The target was a STAS domain-containing protein from Kribbella, of which this sequence may be a single domain.

Target sequence: MVRVAGQVDGVTASAFETELKRVITTKLPKLVVDLRRVTVMEPAGIDVLAEAHNLAVKHGGWVRTSGAAKWLVDLIRSIGPDHYPTLAEALPAYRRAI

Starting binder sequence: DIEELIAELARSDDAEERAFAANVGRWYRKISRPGISPERRAKLVRQLLILVRGFVESGGNPEAAQLWQALVRAFPRELQ

Predicted complex (target, then binder):
């Protein structure tokens, strides 16, 4: 799980990208990005999510998102990742328990 | 005018409308930057249209609907 806070812009998107790629390639290619504390998502952040999802799929996994503002959800879904209202709903353990 | 509609949303009493306006404003400024490639601009415009439509469909307001219409008028090819 990766939590993101504040503004995802051209400066912060590079660090965001590096962290997501690191998790996908060196740990498990199945990852939830928690967006509850994101106040601004610029185009660079959307590009990072799309690229991370594609990379995860190539490694047999996925990228999911949770907690995004309602108006951002359709854009996120248009680039690959699924979206869930809460972090818990995005996790495989929650899905099995119901 | 697109910029005026964004500014009206940014002054809203509703925090979600203010956050939406802040985000749209950043996207619109990038679309308007000198030197942006036509391909990058078209991609950003299509994504901005998805963003604004999502807000209108989630219960928006008259200003958001006007913003949608202004964007469609300004960028008719990208909607397709």
């Amino acid at each position: 799980m990766v939590r993101v806070a504040g503004q995802v812009d051209g400066v912060t998107a590079s660090a965001f990208e590096t962290e997501l790629k690191r998790v996908i390639t060196t740990k498990l290619p199945k990852l939830v990005v928690d967006l509850r504390r994101v106040t601004v998502m610029e185009p660079a952040g959307i590009d990072v999510l799309a690229e991370a999802h594609n990379l995860a799929v190539k490694h047999g996994g996925w990228v999911r998102t949770s907690g995004a503002a309602k108006w951002l959800v359709d854009l996120i879904r248009s680039i690959g990742p699924d979206h869930y209202p809460t972090l818990a709903e995005a996790l495989p353990a929650y899905r099995r328990a119901i | 005018d697109i910029e005026e509609l964004i500014a009206e949303l940014a002054r809203s009493d509703d925090a979600e409308e203010r956050a939406f306006a802040a985000n749209v404003g950043r996207w619109y400024r990038k679309i308007s930057r000198p030197g942006i490639s036509p391909e990058r601009r078209a991609k950003l415009v299509r994504q901005l249209l998805i963003l604004v439509r999502g807000f209108v469909e989630s219960g928006g307001n008259p200003e958001a609907a006007q913003l949608w219409q202004a964007l469609v008028r300004a960028f008719p090819r990208e909607l397709q």

All structures and changes in binding described here were predicted by computer, and none was measured in the laboratory.

## Design 1: Lys43Arg and Gln47Thr

The starting binder served as the current lead. In its third helix, Lys43 formed a salt bridge with target Asp47, and Gln47 rested against target Leu75. With Lys43Arg and Gln47Thr, predicted affinity decreased. Both new side chains kept these contacts, although binder Glu16 lost touch with target Trp71. The contacts offered no clear explanation, and the pair was dropped.

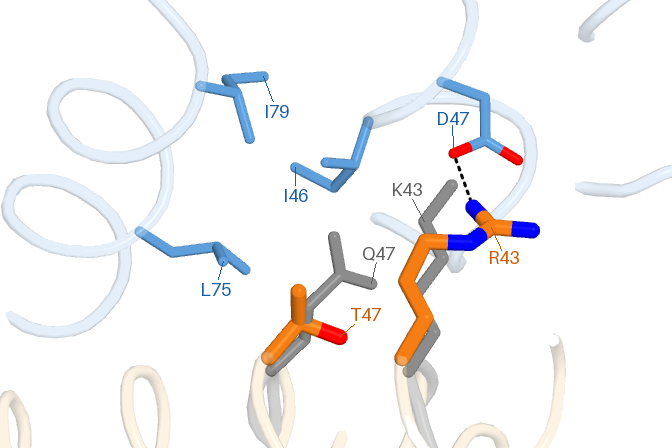
Gln47Thr and Lys43Arg near target Ile46, Asp47, Leu75 and Ile79, with old side chains in gray, new ones in orange and target residues in blue. Only one of the repeated predictions is pictured each time, with dashes for its possible hydrogen bonds; a bond that most other predictions lack is treated as absent in the text.

## Design 2: Glu16Gln, Ala19Val and Leu44Ala

In the second helix, Glu16 lay against target Trp71 and Ala19 grazed it, while Leu44 in the third helix met target Pro43. Computed binding went down when all three were replaced. Gln16 and Ala44 made no stable contact, Val19 only brushed the target, and binder Arg40 lost its salt bridge. Reduced packing was a plausible cause, and the substitutions were discarded.

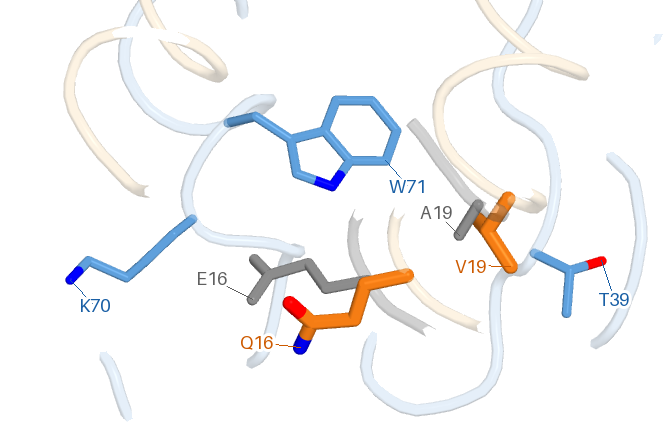
Ala19Val and Glu16Gln beside target Thr39, Lys70 and Trp71.

## Design 3: Phe20Arg, Lys43Arg and Gly54Ala

Phe20 packed against target Trp71, Lys43 paired with target Asp47, and Gly54 lay at the edge of target Trp71 and Asp74. Replacing them was expected to reduce affinity, so the current lead stood. Both arginines preserved the old contacts, and Ala54 added little. Binder Arg26 lost a hydrogen bond to target Gln7 and packing loosened elsewhere, but no single substitution could be blamed.

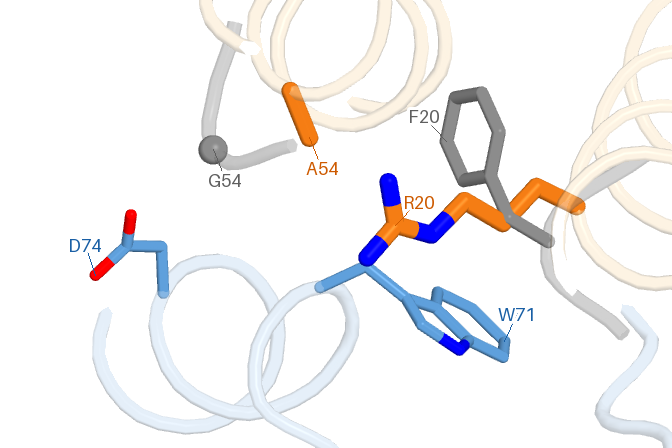
Phe20Arg and Gly54Ala with target Trp71 and Asp74.

## Design 4: Asn23Ile and Gly54Val

Asn23, in the second helix, touched target Val40 and Trp71 and hydrogen-bonded to the backbone of target Met41, whereas Gly54 made only glancing contact. Predicted affinity fell, and neither substitution was kept. Ile23 retained only the Trp71 contact, and Val54 pressed against target Asp74. Isoleucine has no side-chain hydrogen-bonding group, so the target's loop backbone had probably lost a useful partner.

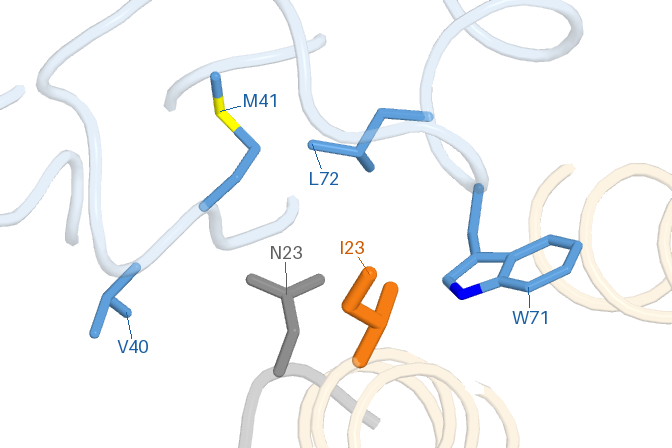
Asn23Ile among target Val40, Met41, Trp71 and Leu72.

## Design 5: Phe20Gln, Asn23Tyr and Lys43Leu

These substitutions replaced Phe20 at target Trp71, Asn23 at the target Met41 backbone and Lys43 at target Asp47. Computed binding was essentially unchanged, and the current lead remained. Gln20 still met Trp71, while Tyr23 kept a hydrogen bond to Met41 and reached target Leu72. Leu43 made no lasting contact, suggesting that the lysine's salt bridge was dispensable or its loss was offset.

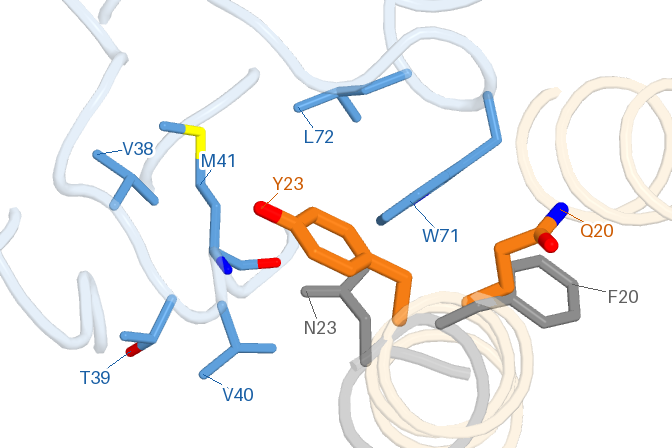
Asn23Tyr and Phe20Gln with target Val38 to Met41, Trp71 and Leu72.

## Design 6: Phe20Tyr and Arg40Met

Phe20 lay on target Trp71, and Arg40, in the third helix, supplied a second salt bridge to target Asp47. The variant was predicted to bind more weakly and was set aside. Tyr20 stayed on Trp71, but Met40 lost contact, and binder Trp27 gave up its hydrogen bond to the target Met41 backbone. Either the added hydroxyl or the lost polar contacts could have contributed.

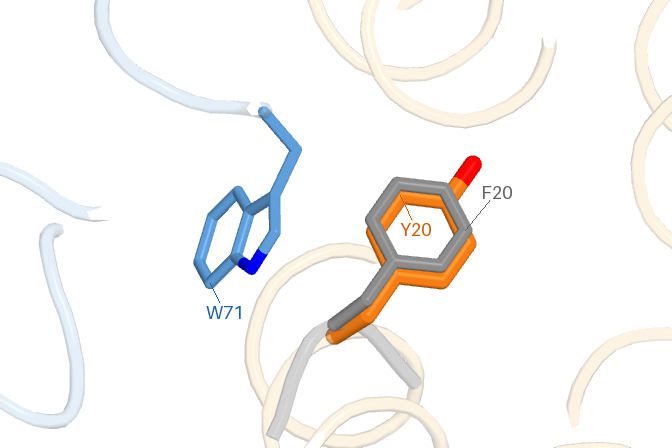
Phe20Tyr next to target Trp71.

## Design 7: Arg40Tyr and Phe55His

Arg40 was paired with target Asp47, and Phe55, farther along the same helix, packed on target Trp71. Predicted affinity held roughly steady, leaving the current lead in place. Tyr40 merely skimmed target Pro43 and Asp47, while the His55 ring maintained the Trp71 contact. The Arg40 salt bridge therefore seemed inessential, at least in this combination.

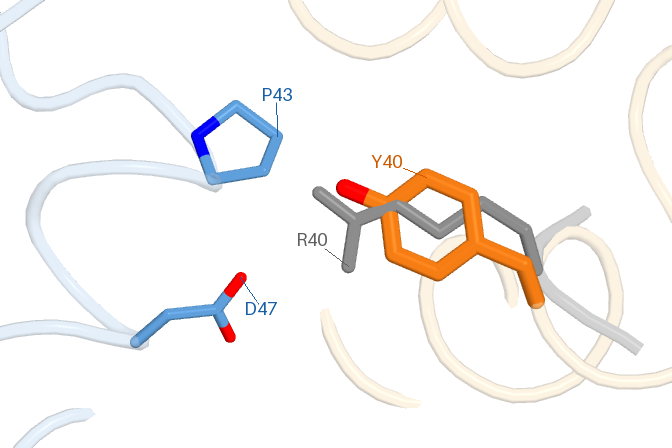
Arg40Tyr near target Pro43 and Asp47.

## Design 8: Ala19Leu, Arg40Glu and Gly54Leu

Ala19 and Gly54 both sat at the fringe of target Trp71, and Arg40 bridged to target Asp47. Computed binding went down sharply, and the design was rejected. No reliable binding arrangement emerged, so its contacts could not be read. Glu40 may have repelled Asp47, or the leucines may have crowded Trp71.

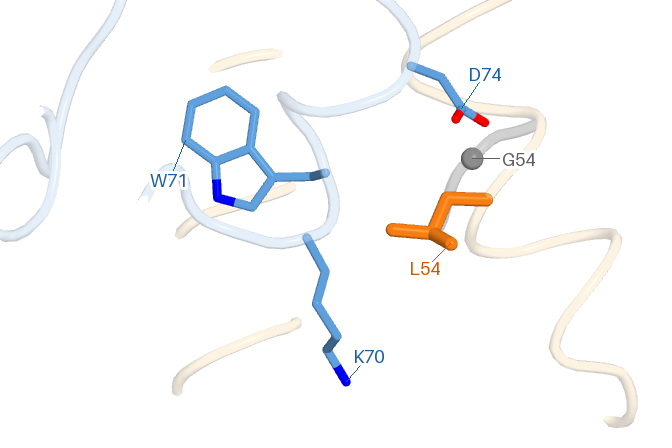
Gly54Leu with target Lys70, Trp71 and Asp74.

## Design 9: Phe20Met, Lys43Tyr and Leu44Phe

Phe20 contacted target Trp71, while the neighbors Lys43 and Leu44 engaged target Asp47 and Pro43, respectively. These substitutions were expected to reduce affinity greatly and were not retained. The binder could not be placed on the target with confidence. Two adjacent aromatic rings may have been too bulky for the start of this target helix, though Met20 could also have contributed.

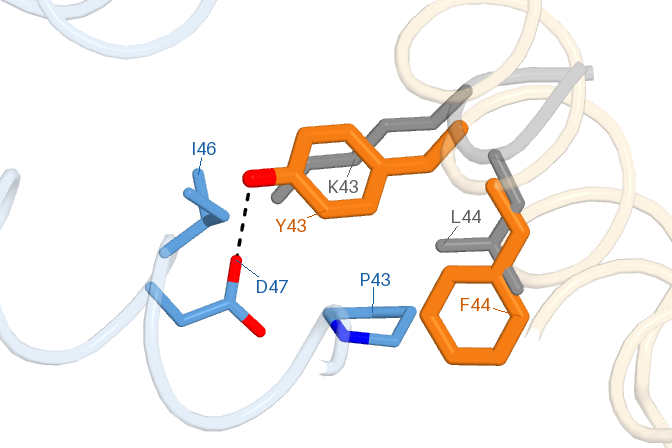
Leu44Phe and Lys43Tyr with target Pro43, Ile46 and Asp47.

## Design 10: Glu57Arg and Gly59Thr

In the third helix, Glu57 held its negative charge close to that of target Asp74, and Gly59 had no stable target contact. Predicted affinity rose, and this design became the current lead. Arg57 formed a salt bridge with Asp74, while Thr59 stayed clear of the target. Turning repulsion into attraction was the likeliest explanation, although the substitutions were not tested separately.

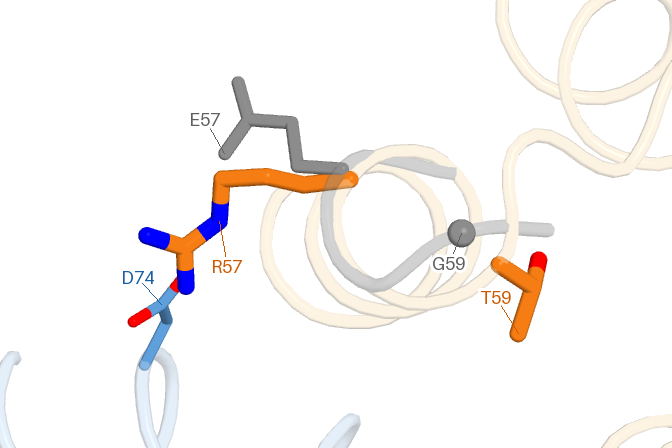
Glu57Arg and Gly59Thr with target Asp74.

## Design 11: Asn23Leu and Arg57Gly

Asn23 hydrogen-bonded to the target Met41 backbone, and Arg57 paired with target Asp74. With both replaced, predicted affinity fell steeply, so the current lead was kept. Leu23 packed on target Met41 and Trp71 without a hydrogen bond, and Gly57 made no stable contact. Losing two polar anchors probably outweighed the packing, and glycine may also have loosened the helix.

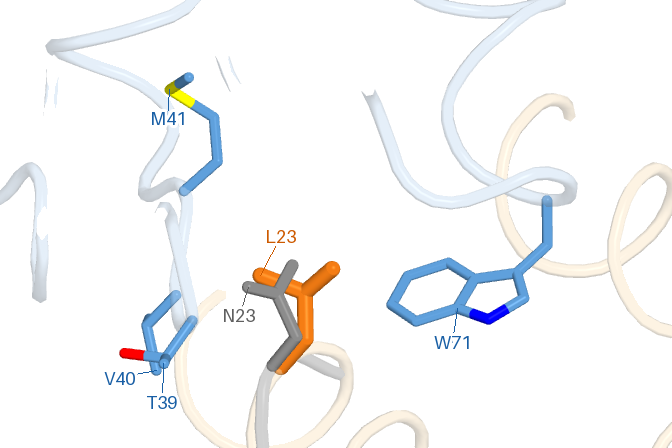
Asn23Leu among target Thr39, Val40, Met41 and Trp71.

## Design 12: Ala19Gln, Ala22Glu and Gly54Ser

Ala19 and Gly54 only grazed target Trp71, with Gly54 also near target Asp74, and Ala22 in the second helix had no steady partner. The variant was predicted to bind more tightly and took over as the current lead. Gln19 packed on target Thr39 and Trp71, Glu22 reached target Val40, and Ser54 met Trp71 and hydrogen-bonded to Asp74. Binder Asn23 also gained a hydrogen bond to the Thr39 backbone. Together, the polar side chains appeared to fill underused space, with serine offering a hydroxyl that alanine, valine and leucine had lacked at position 54.

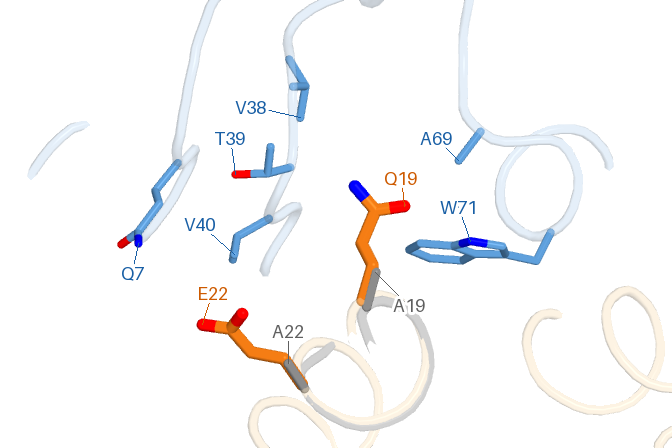
Ala19Gln and Ala22Glu with target Gln7, Val38, Thr39, Val40, Ala69 and Trp71.

## Design 13: Ile2Val, Glu8Arg and Glu16Asp

Ile2 and Glu8, in the first helix, had no stable target contacts, while Glu16 now formed a salt bridge with target Lys70. Computed binding went up, and all three substitutions entered the current lead. Val2 and Arg8 remained out of contact, and Asp16 kept the bridge. Binder Gln19 gained a hydrogen bond to target Trp71, and Ser54 exchanged its earlier hydrogen bond for two to the target backbone at Lys70 and Asp74. The shorter aspartate may have improved the fit, but indirect effects from the first helix could not be excluded.

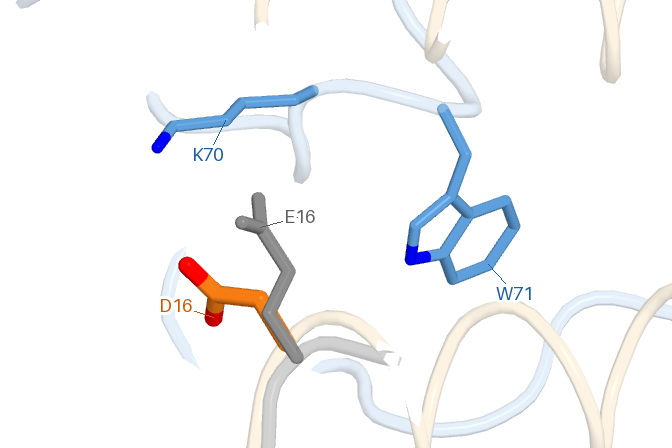
Glu16Asp beside target Lys70 and Trp71.

## Design 14: Arg26Lys and Leu51Tyr

Arg26, in the second helix, packed on target Val40 and Glu42 and formed a salt bridge with the latter. Leu51, in the third, lay against target Trp71 and Leu75. Predicted affinity decreased markedly, and the pair was abandoned. Lys26 kept the bridge and hydrogen-bonded to target Gln7 but left Val40, while Tyr51 traded Leu75 for target Leu72. Binder Asp16 lost its salt bridge and Gln19 its hold on Trp71, suggesting that the bulkier tyrosine may have disturbed this hydrophobic patch.

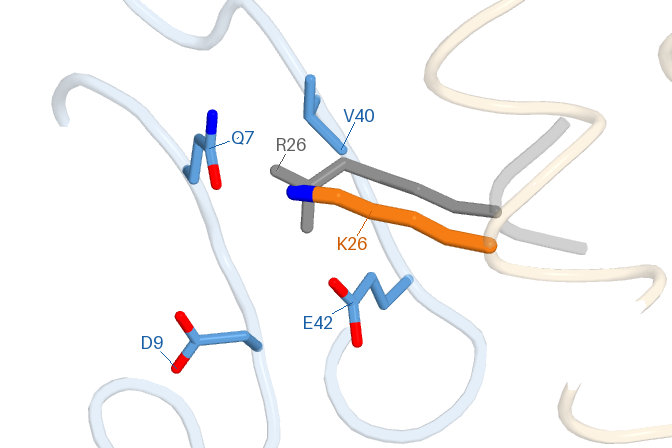
Arg26Lys with target Gln7, Asp9, Val40 and Glu42.

## Design 15: Glu22Arg, Arg26Ala and Gln47Val

Glu22 by now only brushed target Val40, Arg26 bridged to target Glu42, and Gln47 rested on target Leu75. The combination was expected to reduce affinity substantially and went no further. Arg22 and Val47 made much the same contacts as before, but Ala26 lost both the salt bridge and the Val40 packing. Removing arginine's reach and charge probably contributed, along with lost binder contacts at target Trp71 and Asp74.

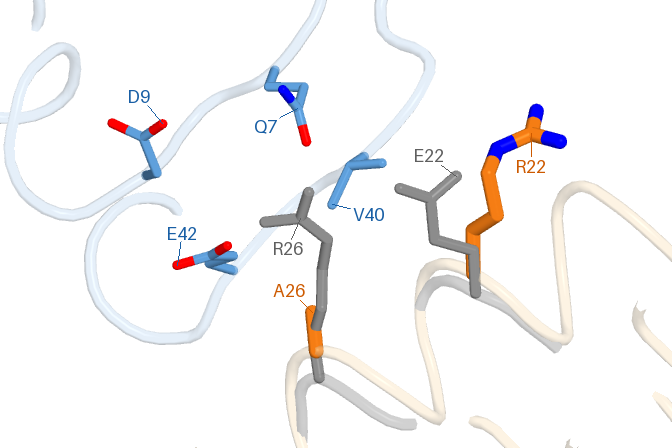
Arg26Ala and Glu22Arg near target Gln7, Asp9, Val40 and Glu42.

## Design 16: Arg26Gln and Ser54Gln

Arg26 paired with target Glu42, and Ser54 hydrogen-bonded to the target backbone at Lys70 and Asp74. Computed binding went down with the two glutamines, and neither was adopted. Gln26 preserved the packing without the salt bridge, Gln54 kept only the Asp74 hydrogen bond, and binder Asp16 parted from Lys70. Lost charge pairs and a side chain too long for position 54 were both plausible causes.

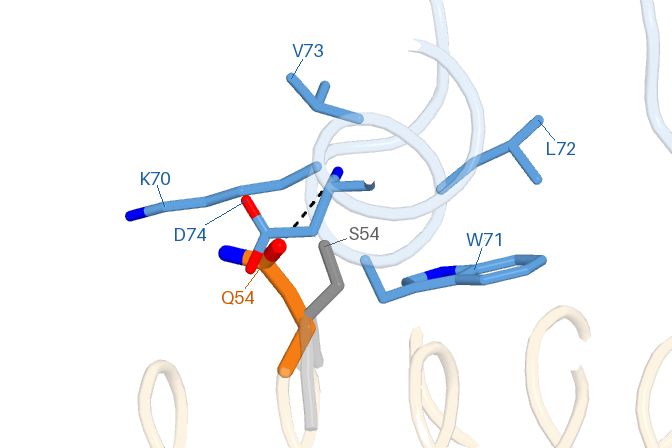
Ser54Gln alongside target Lys70, Trp71, Leu72, Val73 and Asp74.

## Design 17: Phe20Tyr and Leu44Met

Phe20 and Leu44 packed on target Trp71 and Pro43, respectively. The variant was predicted to bind more weakly than the current lead, which was retained. Both new side chains kept their partners, but the salt bridge from binder Asp16 to target Lys70 disappeared. Phe20Tyr had now accompanied two predicted decreases, hinting that its hydroxyl was poorly accommodated, although it was never tried alone.

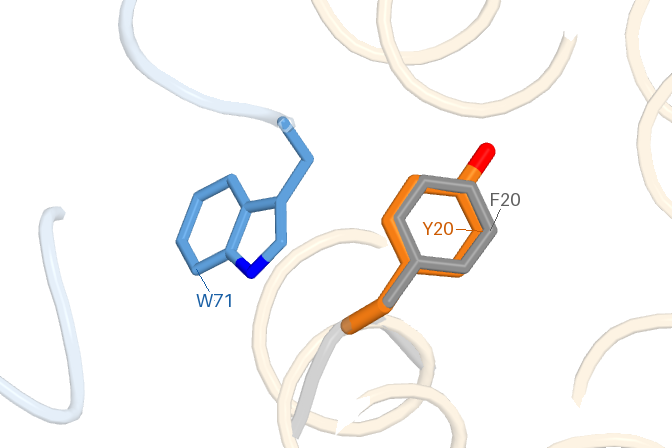
Phe20Tyr against target Trp71.

## Design 18: Trp27Lys and Ser58Leu

Trp27, in the second helix, spread across target Glu42, Pro43, Ile46 and Leu75, while Ser58, in the third, touched target Lys70. Predicted affinity fell drastically, and the substitutions were rejected. No dependable model of the complex was obtained. A flexible, charged lysine was probably a poor replacement for a broad ring on this largely nonpolar surface, though Leu58 may have shared responsibility.

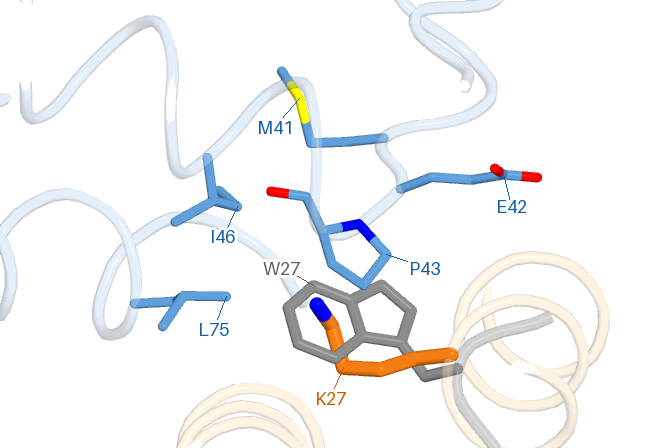
Trp27Lys with target Met41, Glu42, Pro43, Ile46 and Leu75, the variant being superimposed on the earlier design's pose.

## Design 19: Asp16Glu, Gln19Phe and Leu44Val

Asp16 bridged to target Lys70, Gln19 packed on target Thr39 and Trp71 and hydrogen-bonded to the latter, and Leu44 met target Pro43. Predicted affinity barely moved, and the current lead stood. Glu16 hydrogen-bonded to Trp71 instead of pairing with Lys70, Phe19 extended its packing to target Ala69, and Val44 still reached Pro43. The added packing may have balanced the polar contacts lost.

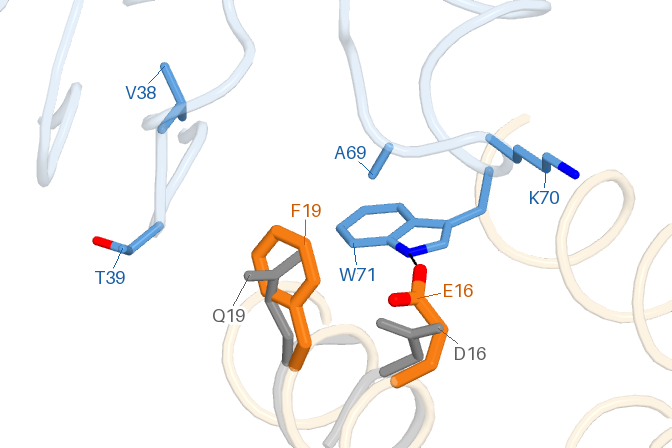
Gln19Phe and Asp16Glu with target Val38, Thr39, Ala69, Lys70 and Trp71.

## The final design and the target's preferences

Design 13 was the best overall and was predicted to bind far more tightly than the starting binder. It carried Ile2Val, Glu8Arg, Glu16Asp, Ala19Gln, Ala22Glu, Gly54Ser, Glu57Arg and Gly59Thr, and its interface was modelled with confidence.

Final sequence: DVEELIARLARSDDADERQFAENVGRWYRKISRPGISPERRAKLVRQLLILVRSFVRSTGNPEAAQLWQALVRAFPRELQ

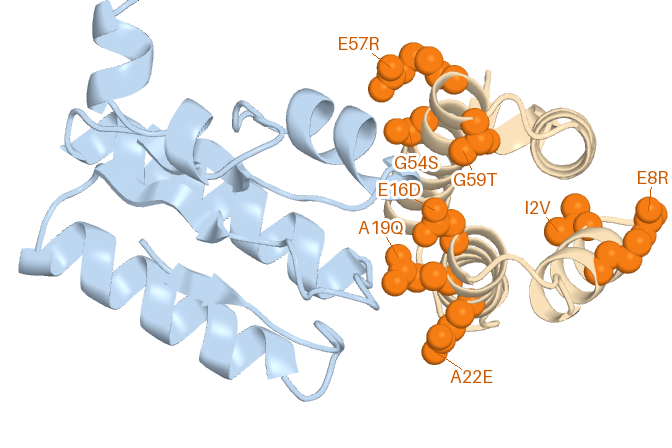
The final complex, with the target in pale blue, the binder in pale orange and side chains that differ from the start as orange spheres.

With the caveat that no substitution was tested alone, the predictions favored a largely hydrophobic center built by the second and third helices. Binder Trp27 covered target Pro43, Ile46 and Leu75, while Phe20, Leu51 and Phe55 surrounded target Trp71. Position 44 accepted leucine or valine against Pro43, and position 19 suited glutamine or phenylalanine, both long enough to pack on target Thr39 and Trp71.

Around this center, the predictions favored hydrogen bonds to the target backbone, from Asn23 to Thr39 and Met41 and from the small Ser54 to Lys70 and Asp74. They also favored complementary charges: binder Arg26 and Lys30 at target Glu42, binder Arg57 at target Asp74, and an acid at position 16 near target Lys70. The salt bridges from binder positions 40 and 43 to target Asp47 appeared more negotiable.

The computed results argued against acids facing target Asp47 or Asp74, aliphatic side chains at position 23, nonpolar or long ones at 54, tyrosine at 20 or 51, paired aromatic rings at 43 and 44, and replacement of Arg26 or Trp27.